Engineer: The target is a DUF465 domain-containing protein from Burkholderiaceae: MQHAYDADTVAIQSQIARLQDEHHDLDCLVNRVAGVPGMSDLELQRLKKRKLKVKDTITLLQLQLGPDTNH

The starting nanobody, numbered sequentially along its chain, is: EVQLVESGGGLVQAGGSLRLFCAASGFTFSDYFMSWLRQAPGKRREWVALIARSGITAYADSVKDRFTISRDNAKNTVSLQMNSLKPEDTAIYFCARLRKGYTGPVFEAVAYWGQGTQVTVSS

This is the structural model for those sequences.
Amino acid sequence: MQHAYDADTVAIQSQIARLQDEHHDLDCLVNRVAGVPGMSDLELQRLKKRKLKVKDTITLLQLQLGPDTNH
Amino acid sequence: EVQLVESGGGLVQAGGSLRLFCAASGFTFSDYFMSWLRQAPGKRREWVALIARSGITAYADSVKDRFTISRDNAKNTVSLQMNSLKPEDTAIYFCARLRKGYTGPVFEAVAYWGQGTQVTVSS
Repeated sequence: MQHAYDADTVAIQSQIARLQDEHHDLDCLVNRVAGVPGMSDLELQRLKKRKLKVKDTITLLQLQLGPDTNH
Repeated sequence: EVQLVESGGGLVQAGGSLRLFCAASGFTFSDYFMSWLRQAPGKRREWVALIARSGITAYADSVKDRFTISRDNAKNTVSLQMNSLKPEDTAIYFCARLRKGYTGPVFEAVAYWGQGTQVTVSS
């Protein structure tokens, strides 16, 4: 009935929360190692790319929920 | 009060391995990024490795693929597994807690340091 989607919505919201925390960690990590002697440009770009991919995944999951399916 | 206590240093032959430990107390350990830095005699401090709250890591090129930083939030410890050690790895190794909320470079983000543990790699 109307609750058939509640478990799927909670699972998606939980995944978004985990990914938002990972994105925050990646953002902080990138900023803290950028320009530090000994940090290669290649490794820094790998971390930035991972950050973007996490952000894109969050966006796709948020679109799955739509504005009226949350909460 | 914040305390960071390093251990596990010592003398080792080139090619050998050591594992360093850092015991943390006086703060909510799981909320903070942690780092290892090192300083050889007569040289500037060098960043070695960084670990985020979630366990995401970054390494200096000089140690990548030889060193592994890890954390145990249940035991409030940070570890550094050091393999394939070289004489140029000889240094005092410091455990550091980074400032929460500050997003600048790692050296400016360090809020607390341990006293350090000596690692000496002989040829």

Analyst: Every structure and every effect on binding here is computed from a model's assessment of the interface, not measured.

Engineer: The first step makes two binder replacements, Tyr59→Ala in CDR2 and Ala109→Glu in CDR3. What happens?

Analyst: Predicted binding is about the same, so the start remains the running best. Before and after, position 59 only grazes target Met39, and position 109 only grazes target Arg32. Binder Lys64 stops packing against target Glu43, with no evident net cost.

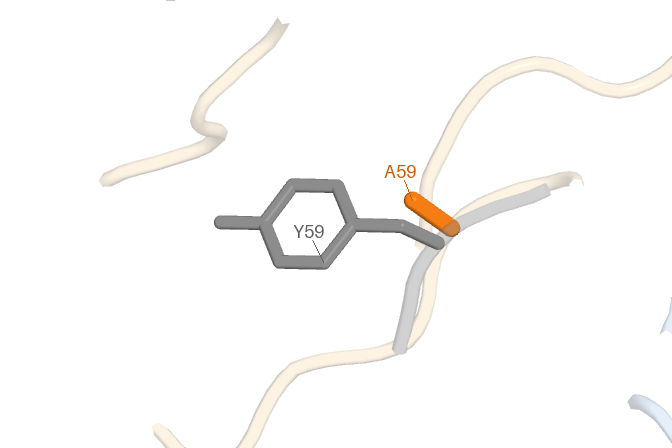
Binder Tyr59→Ala, with no target residue near enough to draw; close-ups show old side chains in gray, new ones in orange and target residues in blue. These views use one predicted model apiece and draw its polar contacts as dashes; some don't hold up in repeat predictions, and the text doesn't count them.

Engineer: What about Leu98→Arg with Gly104→Gln, both in CDR3?

Analyst: That variant is predicted to bind far more weakly and is dropped. Binder Leu98 rests against target Arg32, while Gly104 brushes target Asn31 and Arg32. The variant has no reliable placement, so its contacts are unknown. Repulsion between the arginines is plausible, but either replacement could be responsible.

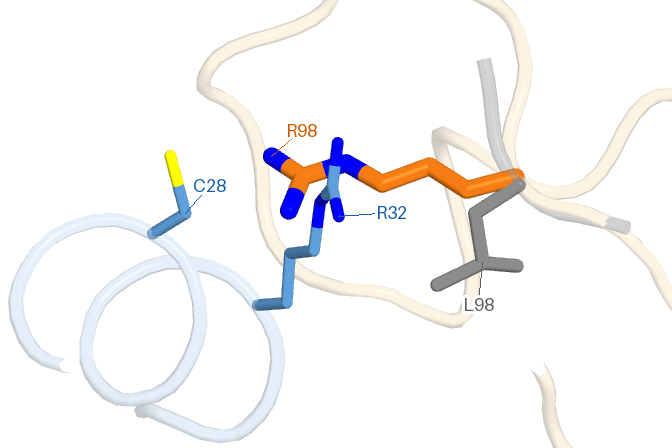
Binder Leu98→Arg, laid onto the earlier design's pose beside target Cys28 and Arg32.

Engineer: And Tyr102→Gly alone, in the same loop?

Analyst: It is predicted to bind far more tightly and becomes the running best. Binder Tyr102 makes a backbone hydrogen bond with target Arg32, which Gly102 hardly reaches. However, binder Gly101 and Thr103 now form backbone hydrogen bonds with that arginine. Binder Arg99 loses its own such bond and brings its positive charge near Arg32, and binder Phe33 stops packing there. Glycine's flexibility may let the loop settle around the arginine in a way that outweighs those losses.

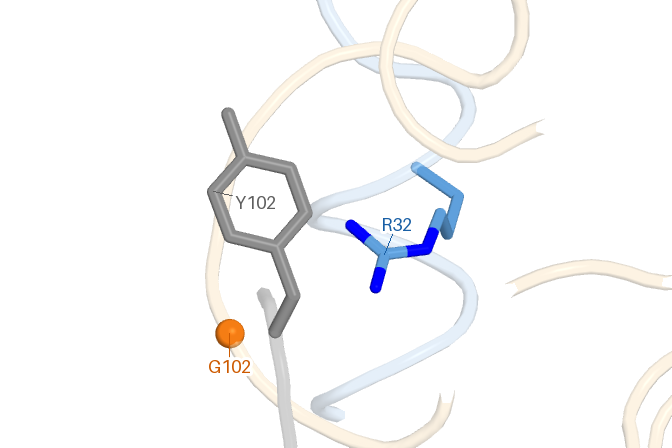
Binder Tyr102→Gly beside target Arg32.

Engineer: With Gly102 carried forward, how do Phe33→Asn in CDR1 and Leu98→Tyr in CDR3 fare?

Analyst: The pair is predicted to bind far worse, and neither is kept. Binder Phe33 lies across Asp25, Cys28 and Leu29 on the target helix, and Leu98 meets target Arg32. A small, polar asparagine probably cannot cover the same surface as the ring, though the variant's pose is too uncertain to show this.

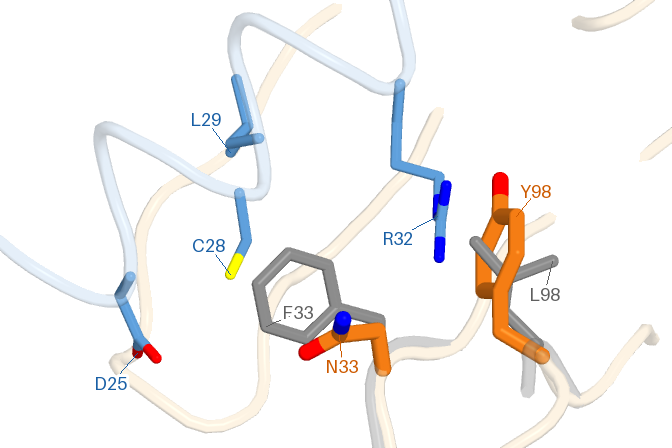
Binder Phe33→Asn and Leu98→Tyr, overlaid on the earlier pose with target Asp25, Cys28, Leu29 and Arg32.

Engineer: What comes of Ser54→Thr and Thr57→Ile in CDR2?

Analyst: Together they are predicted to bind better, giving a new running best. Binder Thr54 keeps serine's backbone and side-chain hydrogen bonds to target Asp25 and adds packing against target Asp21, Glu22 and Asp25. That fits threonine's chemistry, which retains the hydroxyl and adds a methyl group. Binder Ile57 skims target Glu43 and Arg46 as well as its earlier neighbours Leu29 and Leu47, and binder Leu50 gains contact with Leu29. Neither replacement can take the credit alone.

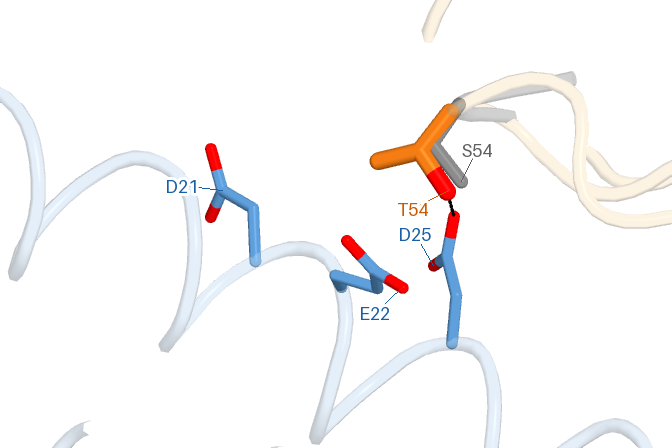
Binder Ser54→Thr with target Asp21, Glu22 and Asp25.

Engineer: On that design, what does Leu98→Tyr do by itself?

Analyst: It is predicted to bind far more weakly, so leucine stays. The tyrosine still lies against target Arg32, but binder Gly101 and Thr103 lose their backbone hydrogen bonds to it. New packing between binder Val106 and target Val33 does not compensate. The larger ring probably disturbs the loop's fit around the arginine. This also means the earlier paired result cannot be blamed on Phe33→Asn.

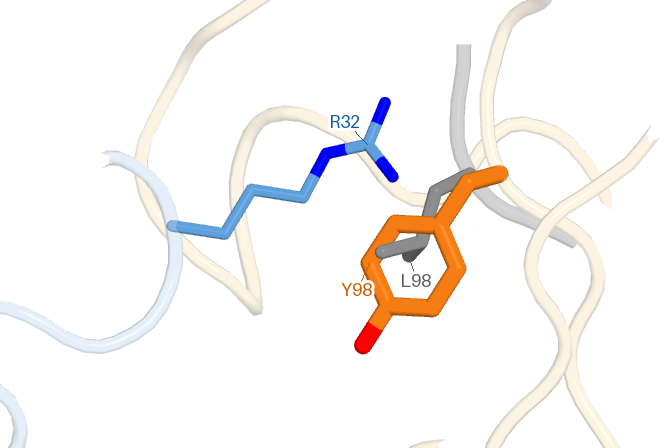
Binder Leu98→Tyr next to target Arg32.

Engineer: How about Ala58→Val in CDR2 with Pro105→Asn in CDR3?

Analyst: Tighter binding is predicted, and both enter the running best. Binder Ala58 only skims the target, whereas Val58 nestles against its hydrophobic Leu29, Met39 and Leu47. Binder Asn105 packs against target Val36, which proline merely brushes, and binder Ala52 gains packing with target Leu29. Closer filling at either replaced position could explain the gain.

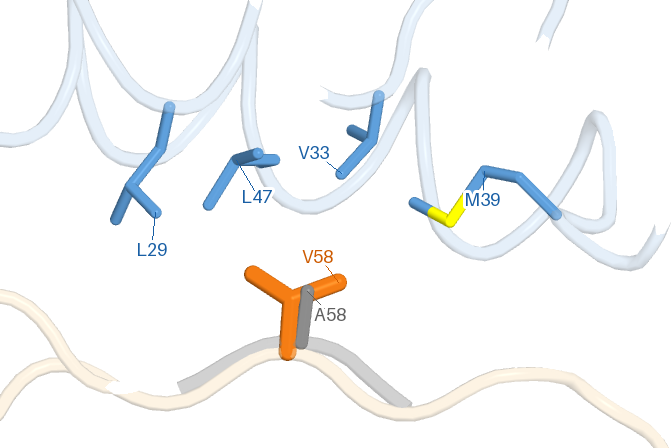
Binder Ala58→Val among target Leu29, Val33, Met39 and Leu47.

Engineer: What does Arg53→Tyr do in CDR2?

Analyst: This design is predicted to bind far worse, and arginine is retained. Binder Arg53 forms salt bridges with target Asp21 and Asp25, plus a backbone hydrogen bond to Asp25. Tyrosine still leans on Asp25 but loses those polar interactions. Since this replacement stands alone, it suggests that the acidic patch needs a positive partner and that bulk is not enough.

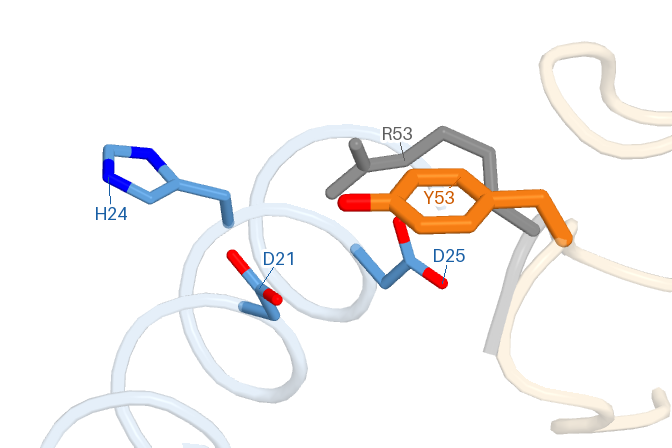
Binder Arg53→Tyr facing target Asp21, His24 and Asp25.

Engineer: And Thr54→His in CDR2 together with Gly101→Leu in CDR3?

Analyst: Predicted binding is far weaker, so the running best holds. Binder His54 loses threonine's hydrogen bonds to target Asp25, and neighbouring Arg53 loses its backbone bond and packing there. Leu101 gives up the backbone bond to target Arg32, while binder Trp47 loses its packing against target Val36. Both larger side chains may fit poorly, but their effects cannot be separated.

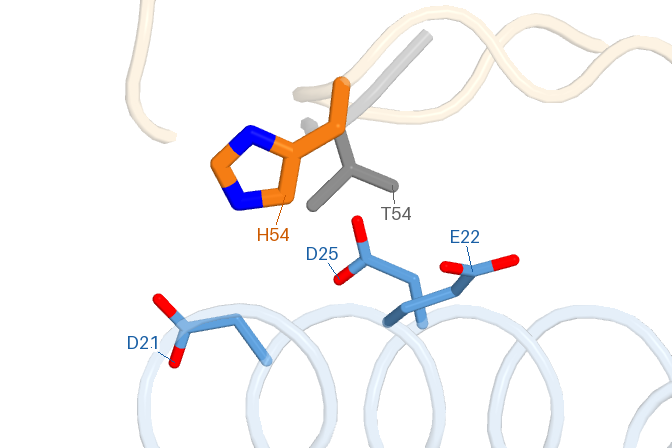
Binder Thr54→His near target Asp21, Glu22 and Asp25.

Engineer: The next step pairs Phe33→Leu in CDR1 with Asn105→Gly in CDR3. What is the result?

Analyst: It is predicted to bind far worse and is set aside. Where binder Phe33 spans target Asp25, Cys28 and Leu29, leucine holds only Leu29. Gly105 has just a glancing contact with target Val36 in place of asparagine's packing. Both replacements shed contact, which may explain the decline despite new packing of binder Asp61 against target Met39.

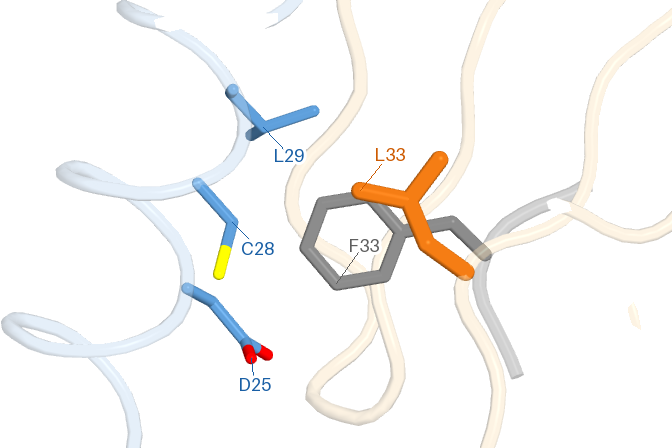
Binder Phe33→Leu with target Asp25, Cys28 and Leu29.

Engineer: What about Ala52→Ser in CDR2 and Gly102→Ser in CDR3?

Analyst: The variant is predicted to bind more weakly, so neither serine is kept. Binder Ser52 retains packing with target Asp25 and Leu29 and adds a hydrogen bond to Asp25. Ser102 keeps the backbone bond that glycine now makes to target Asn31 and adds contact with target Cys28. These gains leave the outcome unexplained.

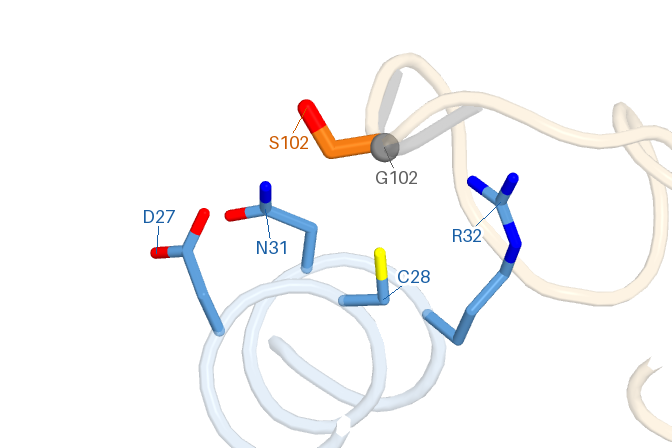
Binder Gly102→Ser beside target Asp27, Cys28, Asn31 and Arg32.

Engineer: How does Lys100→Pro in CDR3 compare?

Analyst: It is predicted to bind about equally well, and the running best is unchanged. Either residue makes only passing contact with target Arg32, while binder Gly102 gains a backbone hydrogen bond to it. The lysine side chain seems to contribute little.

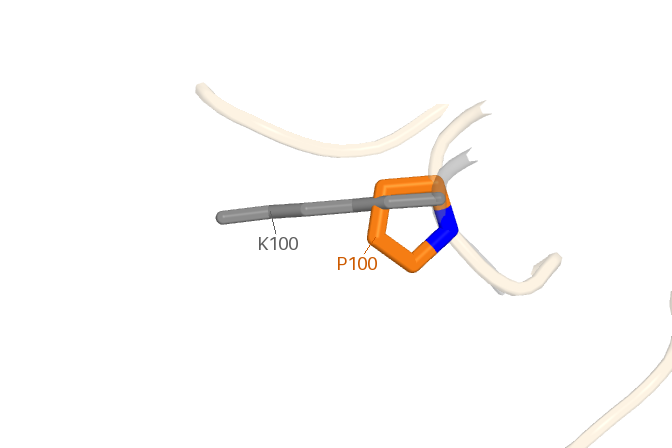
Binder Lys100→Pro, with no target residue close enough to be shown.

Engineer: And Val106→Trp, further along that loop?

Analyst: Far weaker binding is predicted, so valine stays. Both residues make a backbone-to-backbone hydrogen bond with target Arg32, but tryptophan loses valine's packing against target Val36. Binder Trp47 gains a hydrogen bond to the backbone of target Pro37 without making up the difference. The large ring probably cannot sit where the compact valine does.

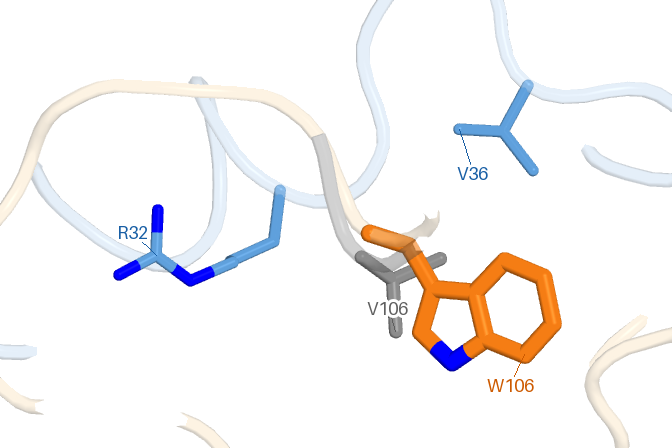
Binder Val106→Trp with target Arg32 and Val36.

Engineer: What follows from Lys100→Arg and Gly101→Asn, also in CDR3?

Analyst: Predicted binding is essentially unchanged, and neither is carried forward. Binder Arg100 has no consistent target contact, where lysine has only a faint one. Asn101 preserves the backbone hydrogen bond to target Arg32, and binder Gly102 adds one. Position 101 can apparently accept a side chain when that bond survives.

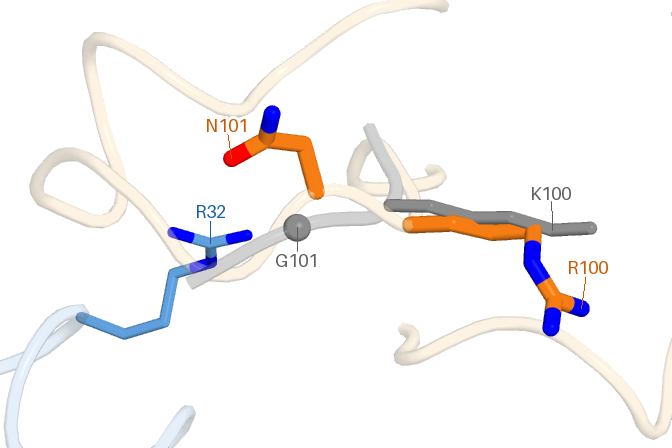
Binder Gly101→Asn and Lys100→Arg, shown with target Arg32.

Engineer: How do Val58→Leu in CDR2 and Thr103→Ser in CDR3 turn out?

Analyst: The pair is predicted to bind worse and is dropped. Binder Leu58 keeps target Leu29 and Leu47 but trades Met39 for Val33. Ser103 retains the backbone bond to target Arg32, although binder Leu98 no longer packs there. Either the altered hydrophobic fit or looser contact around the arginine could be the cause.

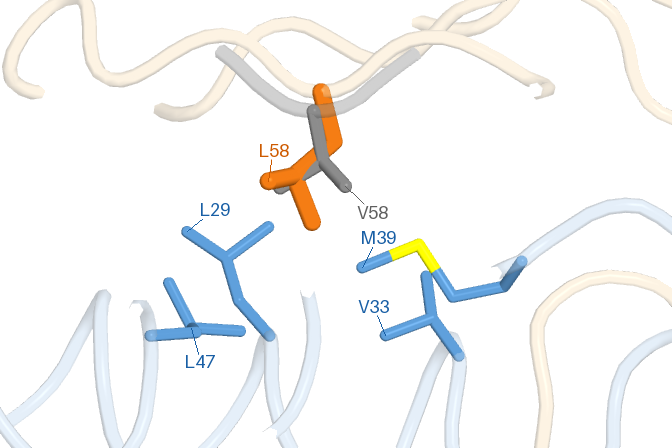
Binder Val58→Leu among target Leu29, Val33, Met39 and Leu47.

Engineer: What about Ile56→Glu in CDR2 with Asn105→Glu in CDR3?

Analyst: That design is predicted to bind far more weakly, leaving the running best in place. Binder Ile56 lies against target Glu22, Leu26, Leu29 and Arg50. Glutamate loses the last two and puts a negative charge near Glu22. Binder Arg53 also loses its salt bridge to target Asp21. Glu105 still meets target Val36, so position 56 is the likelier cause, though it is not isolated.

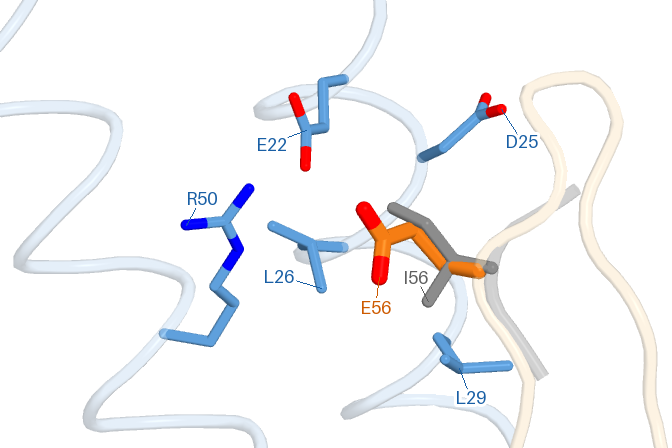
Binder Ile56→Glu with target Glu22, Asp25, Leu26, Leu29 and Arg50.

Engineer: And Arg53→His in CDR2 with Gly102→Trp in CDR3?

Analyst: It is predicted to bind far worse, and neither replacement is kept. The variant cannot be placed with confidence. Mostly neutral histidine probably sacrifices the salt bridges to target Asp21 and Asp25, while tryptophan may crowd the loop where glycine bonds to target Asn31.

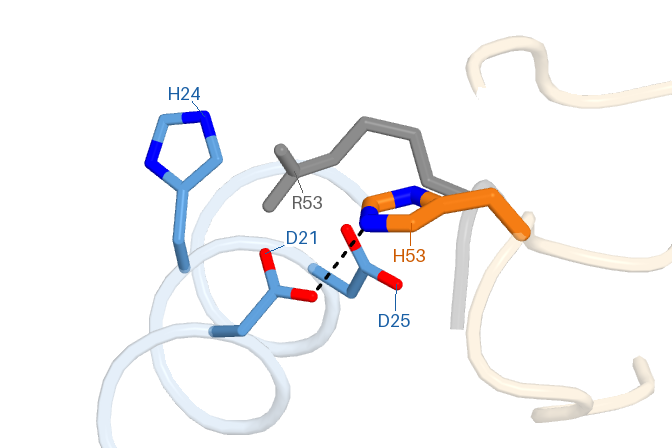
Binder Arg53→His with target Asp21, His24 and Asp25.

Engineer: Which design comes out best overall?

Analyst: The one carrying Ser54→Thr, Thr57→Ile, Ala58→Val, Tyr102→Gly and Pro105→Asn. It is predicted to bind far more tightly than the start, with a confidently modelled interface.

Its sequence is: EVQLVESGGGLVQAGGSLRLFCAASGFTFSDYFMSWLRQAPGKRREWVALIARTGIIVYADSVKDRFTISRDNAKNTVSLQMNSLKPEDTAIYFCARLRKGGTGNVFEAVAYWGQGTQVTVSS

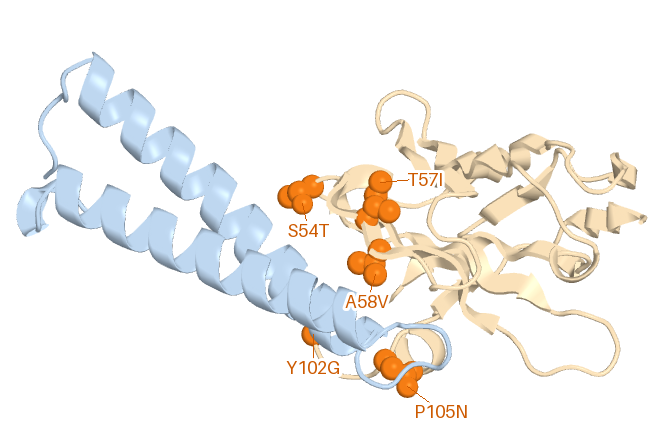
The final complex, with the target in pale blue, the binder in pale orange and side chains that differ from the start as orange spheres.

Engineer: So what does this target want from a binder?

Analyst: At the target's acidic Asp21 and Asp25, the predictions favor a positive arginine at binder position 53 and a small hydroxyl-bearing residue, such as threonine, at 54.

Around target Leu29, they favor fitted hydrophobic side chains: the binder's aromatic Phe33 and branched Ile56 and Val58, though these preferences come from paired replacements. The binder's framework extends the interface, with Trp47 against target Val33, Val36 and Met39, Asp61 bonded to the backbone of target Gly38, and Lys64 paired with target Glu43.

At target Arg32 and Val36, they favor a CDR3 that offers backbone hydrogen bonds, with glycine at 102, leucine at 98 and valine at 106. Binder position 100 looks tolerant. The predictions argue against large aromatics at 98, 102 or 106, against losing the charge at 53 and, less directly, against an acid at 56.